Nanobody substitutions against a family 28 glycosyl transferase

The target is a bacterial glycosyl transferase of family 28, possibly a single domain of the protein.

Target sequence: MIFVTVGTQLAFDRLIEAVDVWAGNNPGETVFAQIGPGQYKPKNCTFADFVPPDKANELIRTADLIISHAGMGSILTALKYQKPILVLPRKASLGEHRNEHQLATAKWLGRKPGVFVADEANDIATILSSRSQLKSGDGISEYAQPAFTDRLKDCIDLA

Starting nanobody: EVQLVESGGGLVQAGGSLRLFCAASGFTLGYAPVAWLRQAPGKRREWVALIIGGSRTEYADSVKDRFTISRDNAKNTVSLQMNSLKPEDTAIYFCARIQDFRVDLWGQGTQVTVSS

The predicted pose of the binder on its target:
């Protein structure tokens, strides 16, 4: 089972549509999507607008693959549960976010084993064509290196 | 409906202890980075503790060895154990979610008052 999530606050129809098209070409795959306030309703995936936290944790813990926006929380959670995660960053230029901070998250965390980054929606199907090669990493403890931690402290100080 | 709600604040005597809770509702907190911050009257807000993932923690020098941040994903909460409290710890305490190198969600805050 593949768990797809855009979080709960912002629509991400570009991601949901790309996964839905892929799922239509791969009917043997079971896909469940949390679409948030999105207007695109997938036809080849089961979906919900919102999944309660205990159910979301269970889905992440039992999924074979996570497909997500490039949110720091989603990536760190997948790494903690040792799940492979494929991310597509939201783009402010497309009105999907107020800024381009998800690109920075993808650069910082996308180099870690088990994190796979699609630069564009078209890359999702290409990356998924090698699905058996999407393997998890070792966990999240190594991602609290001084440079990453200092960057987080800097954003807190500016808040 | 996405929110963080702090609780556990109150009045405590100097040298006492207090435990704050930050509960997430409307979303799964997971292993997202969470910070505790505080704001004393007439002062700017300052961070006091940060938890990254499951167990990586950082503390401001002023609270190090007295405060402990921890995560309970079964309860969808982060907590702050505050020991050996001093009058200068008097503040409104906020929890904050960090997403994509910014604070994107704040709690309403809970008052902690430490009397001498």
């Amino acid at each position: 089972m593949i768990f797809v999530t855009v979080g709960t606050q912002l629509a991400f129809d570009r991601l949901i549509e790309a996964v839905d098209v892929w799922a239509g070409n791969n009917p043997g795959e079971t896909v469940f999507a949390q679409i948030g306030p999105g207007q695109y309703k997938p036809k080849n995936c089961t979906f919900a607008d919102f999944v309660p936290p205990d159910k979301a944790n269970e889905l992440i813990r039992t999924a074979d693959l996570i497909i997500s926006h490039a949110g720091m929380g989603s990536i760190l959670t997948a790494l903690k549960y040792q799940k492979p995660i494929l991310v597509l960053p939201r783009k402010a230029s497309l009105g999907e976010h107020r800024n381009e901070h998800q690109l920075a998250t993808a650069k910082w965390l996308g180099r870690k084993p088990g994190v796979f980054v699609a630069d564009e929606a078209n890359d999702i199907a290409t990356i998924l064509s090698s699905r058996s090669q999407l393997k998890s990493g070792d966990g999240i403890s190594e991602y609290a290196q001084p440079a990453f931690t200092d960057r987080l402290k800097d954003c807190i100080d500016l808040a | 409906e996405v929110q963080l709600v702090e609780s556990g604040g109150g009045l405590v005597q100097a040298g006492g202890s207090l435990r704050l809770f930050c509960a997430a509702s409307g979303f799964t907190l997971g292993y997202a980075p969470v910070a505790w911050l505080r704001q004393a009257p007439g002062k700017r807000r300052e961070w006091v503790a940060l938890i990254i993932g499951g167990s990586r923690t950082e503390y401001a020098d002023s609270v190090k060895d007295r405060f402990t941040i921890s995560r309970d994903n079964a309860k969808n909460t982060v907590s702050l154990q505050m020991n050996s409290l001093k009058p200068e710890d008097t503040a409104i305490y906020f929890c904050a979610r960090i997403q994509d190198f910014r604070v994107d969600l704040w709690g309403q805050g809970t008052q902690v008052t430490v009397s001498s």

The site is mostly helical. It spans target P53 to I60, M72 to Y81, H101 to W108 and Y143 to D157, along with loop residues such as T8, Q9, R98 and I140. Numbering is sequential along each chain, without an antibody scheme. All structures and binding changes here are computed predictions, with no laboratory measurement behind them.

1. R56->N + F101->Y + V103->I reduces predicted binding. In the starting binder, CDR2 R56 rests on target A144, while in CDR3, F101 sits among target M72, W108, F148 and L152, and V103 meets target I156 and A159. The variant cannot be placed reliably, so contacts do not explain the loss. The start remains the running best.

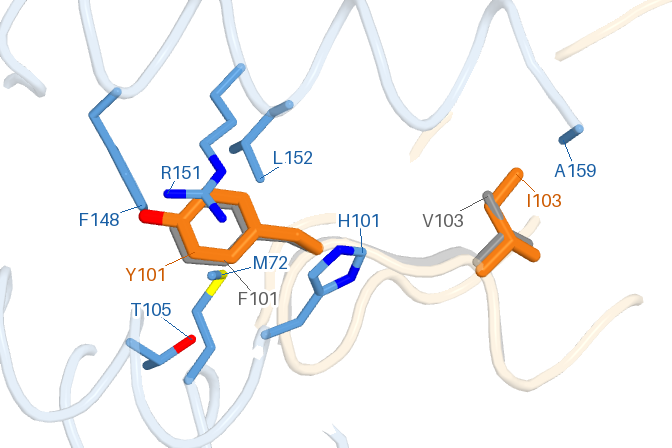
Binder F101->Y + V103->I near target M72, F148, L152 and A159, with old side chains gray, new ones orange and target residues blue. Here and below, any dashes link polar atoms that lie close in one sampled model; the text goes by what most predictions agree on, which may be fewer bonds.

2. G54->D + R102->E gives a predicted gain. In CDR2, D54 forms a salt bridge with target K80, where glycine had no stable contact, although it also nears the like charge of target E142. In CDR3, E102 adds a salt bridge to target R98 and hydrogen bonds to target N99 and H101. Either charge pairing could help, and both substitutions enter the running best.

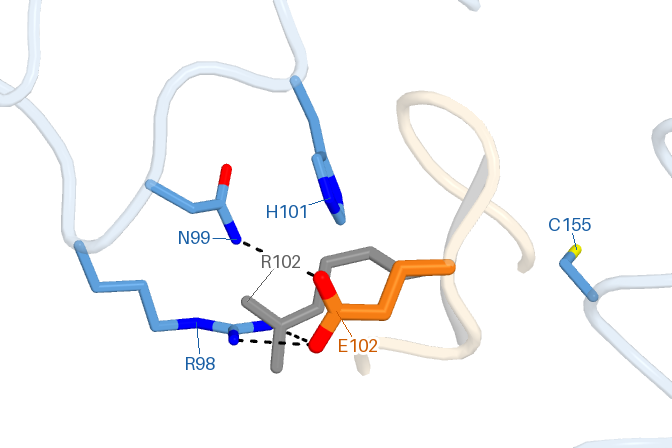
Binder R102->E beside target R98, N99 and H101.

3. G30->Y + L50->I + D100->E underperforms in silico. CDR1 Y30 reaches target A56 and I60, CDR2 I50 adds target L152, and CDR3 E100 keeps the aspartate's hydrogen bonds. Binder E58 loses its packing against target K153, but the contacts offer no clear cause.

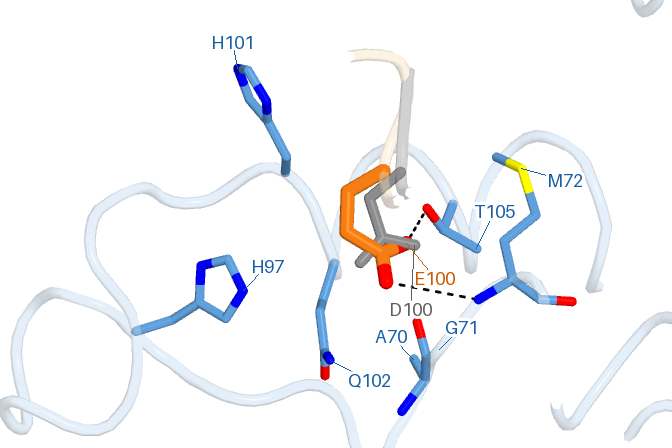
Binder D100->E with target M72, H101, Q102 and T105.

4. With A35->P + R97->K, predicted affinity falls. Binder position 35 still touches target I156, and position 97 still only grazes target Q9. Binder Q99 loses its hydrogen bond to the target G73 backbone. Proline may disturb the strand supporting the loops, though its effect is not isolated.

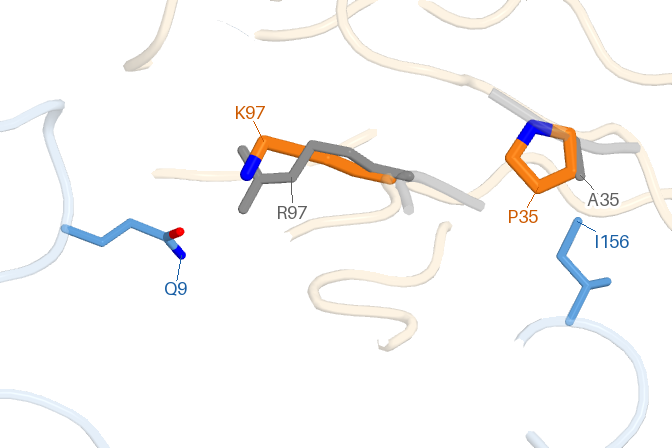
Binder A35->P + R97->K with target Q9 and I156.

5. R56->N + E58->D + Q99->W brings a predicted loss. In CDR2, N56 settles against target A144, and the shorter D58 keeps the salt bridge to target K153 but leaves T149. In CDR3, W99 gives up glutamine's hydrogen bonds to the target backbone at M72 and G73, a spot that may suit a slim amide better than a bulky ring.

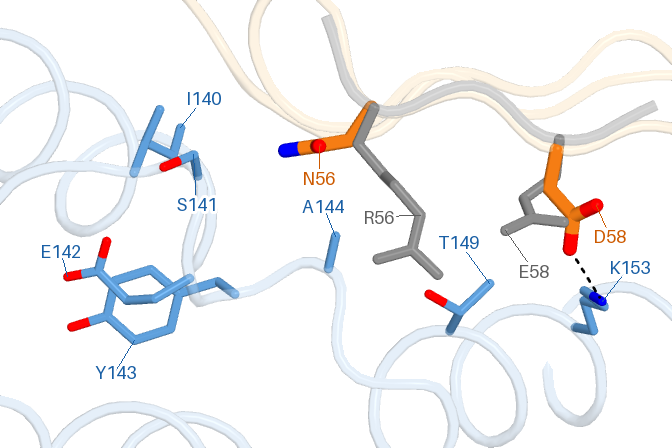
Binder R56->N + E58->D near target A144, T149 and K153.

6. G53->E + R56->S + D100->Y sharply reduces predicted binding. Binder G53 and R56 have only marginal contacts in the running best, whereas D100 hydrogen bonds to target T105 and the M72 backbone. A large ring may not fit that polar niche, but the variant has no dependable pose to confirm this.

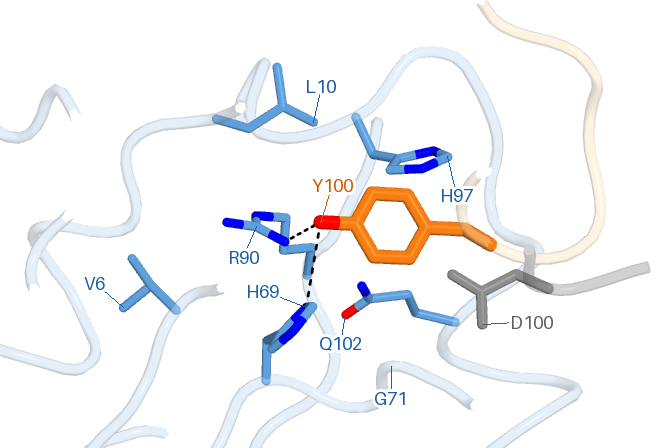
Binder D100->Y with target H69, G71, H97 and Q102.

7. T28->V + D100->V + V103->M causes a large predicted loss. CDR1 V28 adds target A56, and CDR3 M103 adds target I156. Binder V100 shifts toward target W108 and R151, losing the aspartate's hydrogen bonds to target M72 and T105. The added nonpolar contact plausibly fails to repay those bonds.

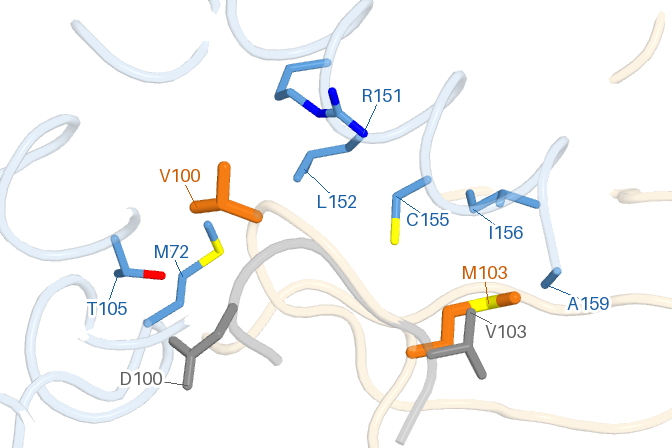
Binder D100->V + V103->M among target M72, T105, R151 and I156.

8. For F101->Y + E102->T, predicted affinity falls steeply. No trustworthy pose emerges, so only the old contacts offer clues. Threonine lacks the charge that pairs binder E102 with target R98, and tyrosine would bring a hydroxyl into the largely nonpolar pocket holding binder F101.

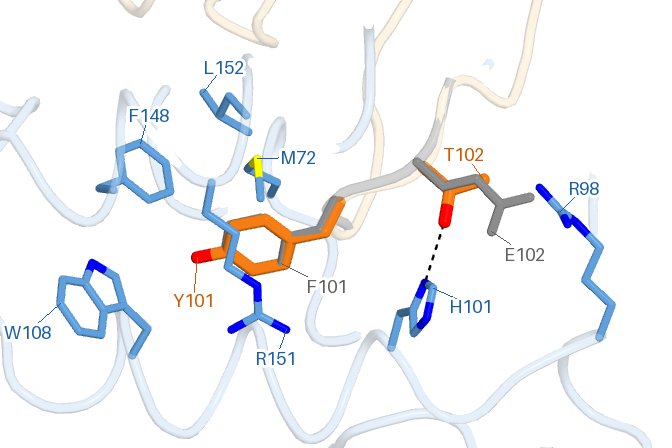
Binder F101->Y + E102->T with target R98, H101, W108 and F148.

9. D100->E + F101->Y underperforms by a wide margin in silico. The binding mode is again uncertain. Binder E100 keeps its hydrogen bonds in trial 3, so the difficulty may lie in fitting tyrosine near target W108 and F148, or in enlarging both neighbours at once.

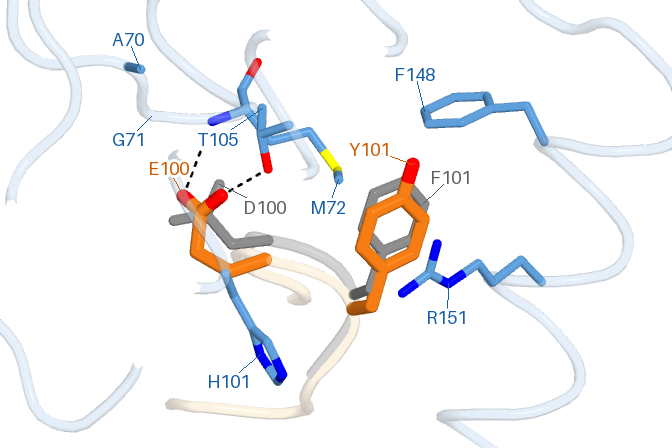
Binder D100->E + F101->Y near target M72, H101, T105 and F148.

10. T28->N + E58->L leaves predicted binding essentially unchanged. Binder N28 touches target P53 as threonine does. Binder L58 stays against target T149 and K153 without the salt bridge, suggesting that reach may matter as much as charge here. Neither substitution is kept.

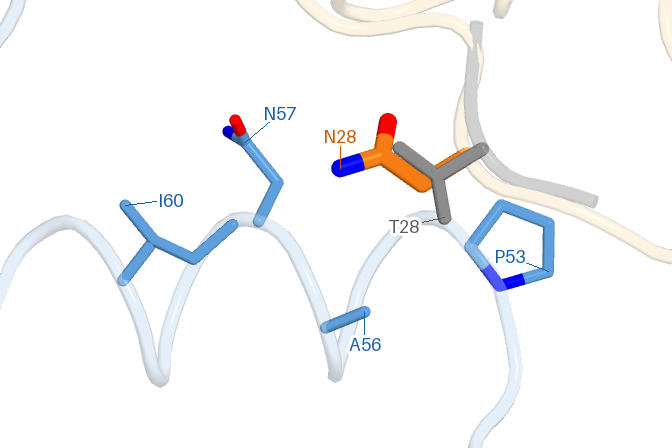
Binder T28->N beside target P53, A56, N57 and I60.

11. G26->Y + T28->Y improves predicted binding. In CDR1, Y26 trades glycine's backbone hydrogen bond to target T8 for contact with target F50. Binder Y28 extends from target P53 across A56, N57 and I60, hydrogen bonding to N57, and binder R97 gains a bond to target T8. The rings probably help by covering surface that small residues cannot reach. Both join the running best.

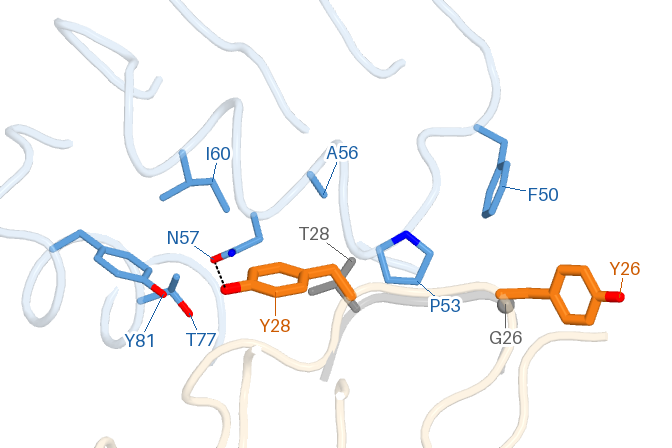
Binder G26->Y + T28->Y with target F50, P53, N57 and I60.

12. Y31->S + I98->L lowers predicted affinity. CDR1 S31 keeps the backbone hydrogen bond to target T77 but cannot reach target K80 and Y81. CDR3 L98 adds target L152, while framework W47 loses a hydrogen bond to target D157. The missing aromatic packing is a likely cost.

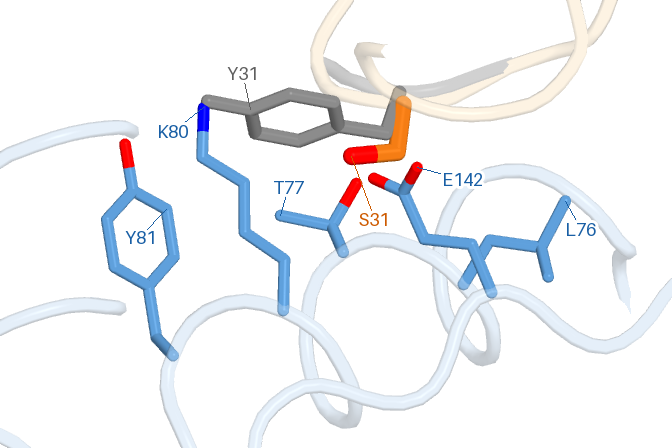
Binder Y31->S near target L76, T77, K80 and Y81.

13. D100->T + F101->Y gives a predicted loss. Binder T100 stays beside target H101 and Q102 but lacks the aspartate's hydrogen bonds to target M72, Q102 and T105. Binder Y101 occupies roughly the phenylalanine's pocket, touching target T105 in place of W108. The loop seems to shed polar anchors with little in return.

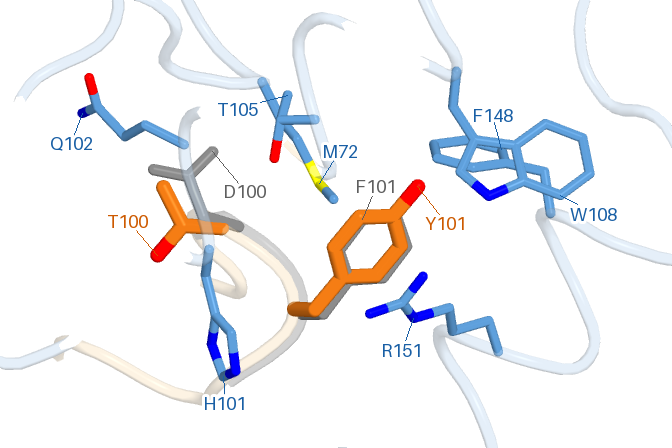
Binder D100->T + F101->Y with target M72, Q102, T105 and W108.

14. With F27->I + Y31->W, predicted binding is reduced. In CDR1, W31 preserves the tyrosine's contacts and adds a hydrogen bond to target Y81, but I27 only brushes target T8. Binder V2 also loses target Q9, and binder R97 its bond to target T8. Loosening along this target loop may outweigh the additions.

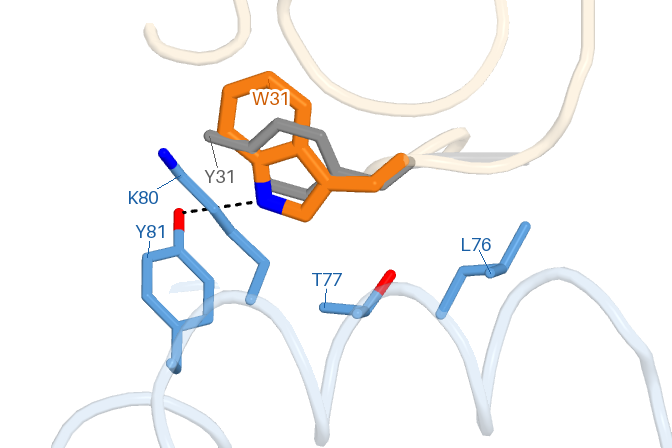
Binder Y31->W beside target L76, T77, K80 and Y81.

15. R56->I + D100->T + F101->Y outperforms the running best in silico. Binder I56 exchanges a hydrogen bond to the target A144 backbone for packing across target I140, Y143 and A144. Binder T100 moves against target M72, W108 and R151, hydrogen bonding to T105 and, through its backbone, to R151. Binder Y101 now lies by target H101, A104 and R151. Only R56->I separates this design from trial 13, so isoleucine makes the difference in this background, perhaps because its nonpolar packing favors the altered CDR3 fit. All three are carried forward.

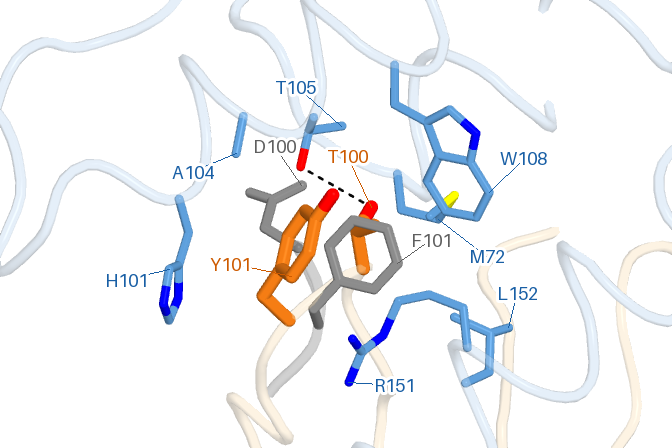
Binder D100->T + F101->Y with target H101, T105, W108 and R151.

16. F27->Y + P33->R produces a large predicted loss. In the running best, CDR1 F27 touches target T8, and P33 nestles among target M72, L76 and L152. A long, charged arginine probably suits that hydrophobic patch poorly, but the variant's placement is unresolved and Y27 may contribute.

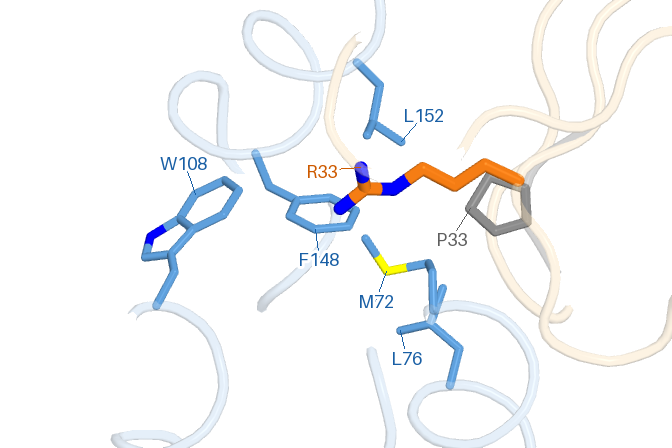
Binder P33->R, laid onto the earlier design's pose, near target M72, L76 and L152.

17. Y28->T + I56->N + Y101->F makes predicted affinity fall sharply. Binder T28 loses target N57, I60 and T77. Binder N56 hydrogen bonds to the target A144 backbone but gives up target I140 and Y143. Binder F101 returns to the pocket at target W108 and F148, apparently without offsetting the lost coverage.

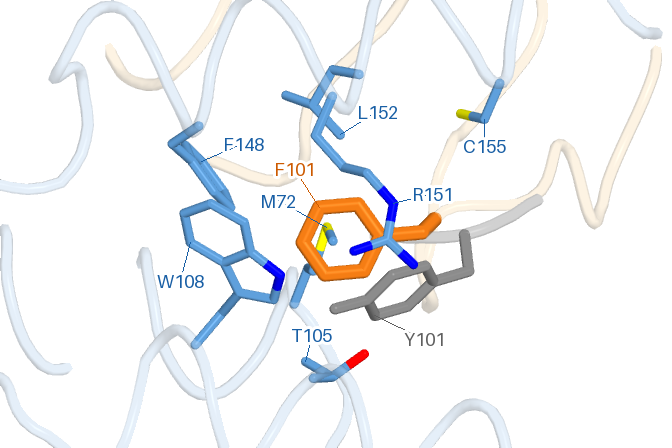
Binder Y101->F among target M72, W108, F148 and L152.

18. A32->T + I56->Y greatly reduces predicted binding. CDR1 T32 meets target G73 more closely, while CDR2 Y56 leaves target I140 and Y143 for T149, keeping A144. Binder I52 and T100 also lose packing against target F148 and T105, respectively. The ring may fit the isoleucine's patch badly, though T32 could share responsibility.

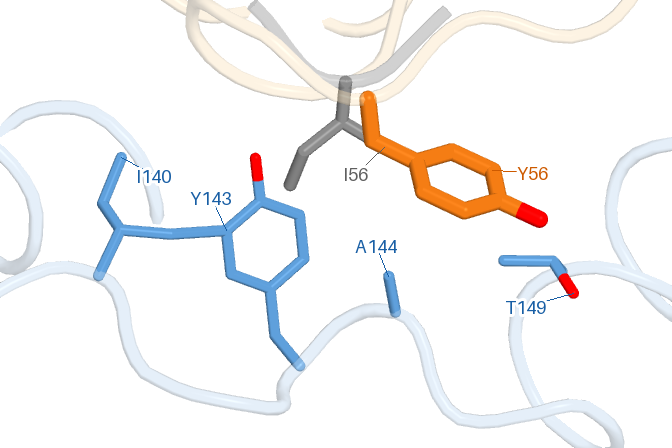
Binder I56->Y with target I140, Y143, A144 and T149.

The best design overall comes from trial 15 and carries G26->Y + T28->Y + G54->D + R56->I + D100->T + F101->Y + R102->E. Its predicted binding is greatly improved over the start, and its interface is modelled with confidence.

Final nanobody: EVQLVESGGGLVQAGGSLRLFCAASYFYLGYAPVAWLRQAPGKRREWVALIIGDSITEYADSVKDRFTISRDNAKNTVSLQMNSLKPEDTAIYFCARIQTYEVDLWGQGTQVTVSS

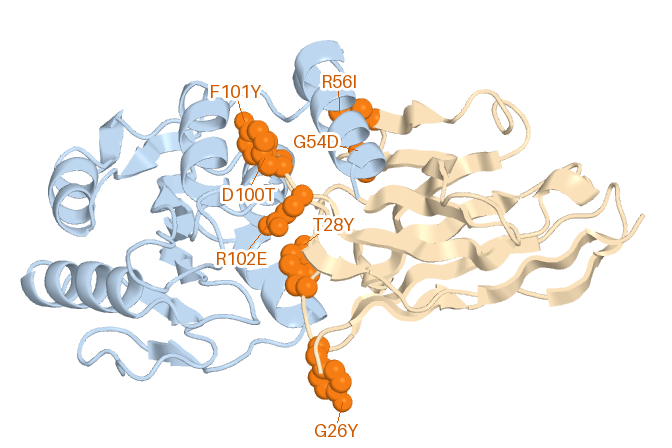
The whole final complex, with the target pale blue, the binder pale orange and side chains that differ from the start as orange spheres.

Against this target, the predictions favor a hydrophobic centre supported by aromatic packing and complementary charges, although most evidence comes from grouped substitutions. Binder P33, I52 and I98 gather around target L152, while binder A35, L37, W47 and V103 cover target I156. In CDR1, the favored pattern is aromatic: F27 on target T8, Y28 along target P53 to I60, and Y31 against target K80 and Y81. Acidic side chains suit binder positions 54 and 102, opposite target K80 and R98. The best isolated evidence supports isoleucine at binder position 56, against target I140 and Y143.

In CDR3, the predictions favor Q99 bonded to the target backbone and a small polar residue at position 100 that hydrogen bonds to target T105. Binder positions 100 and 101 are best chosen together, and the T100 and Y101 pair gives a predicted gain only alongside I56. Predicted losses accompany Y101 without I56, asparagine, serine or tyrosine at 56, and larger or nonpolar residues at 100. The predictions also argue against arginine at binder position 33, tryptophan at 99, and removing the CDR1 rings.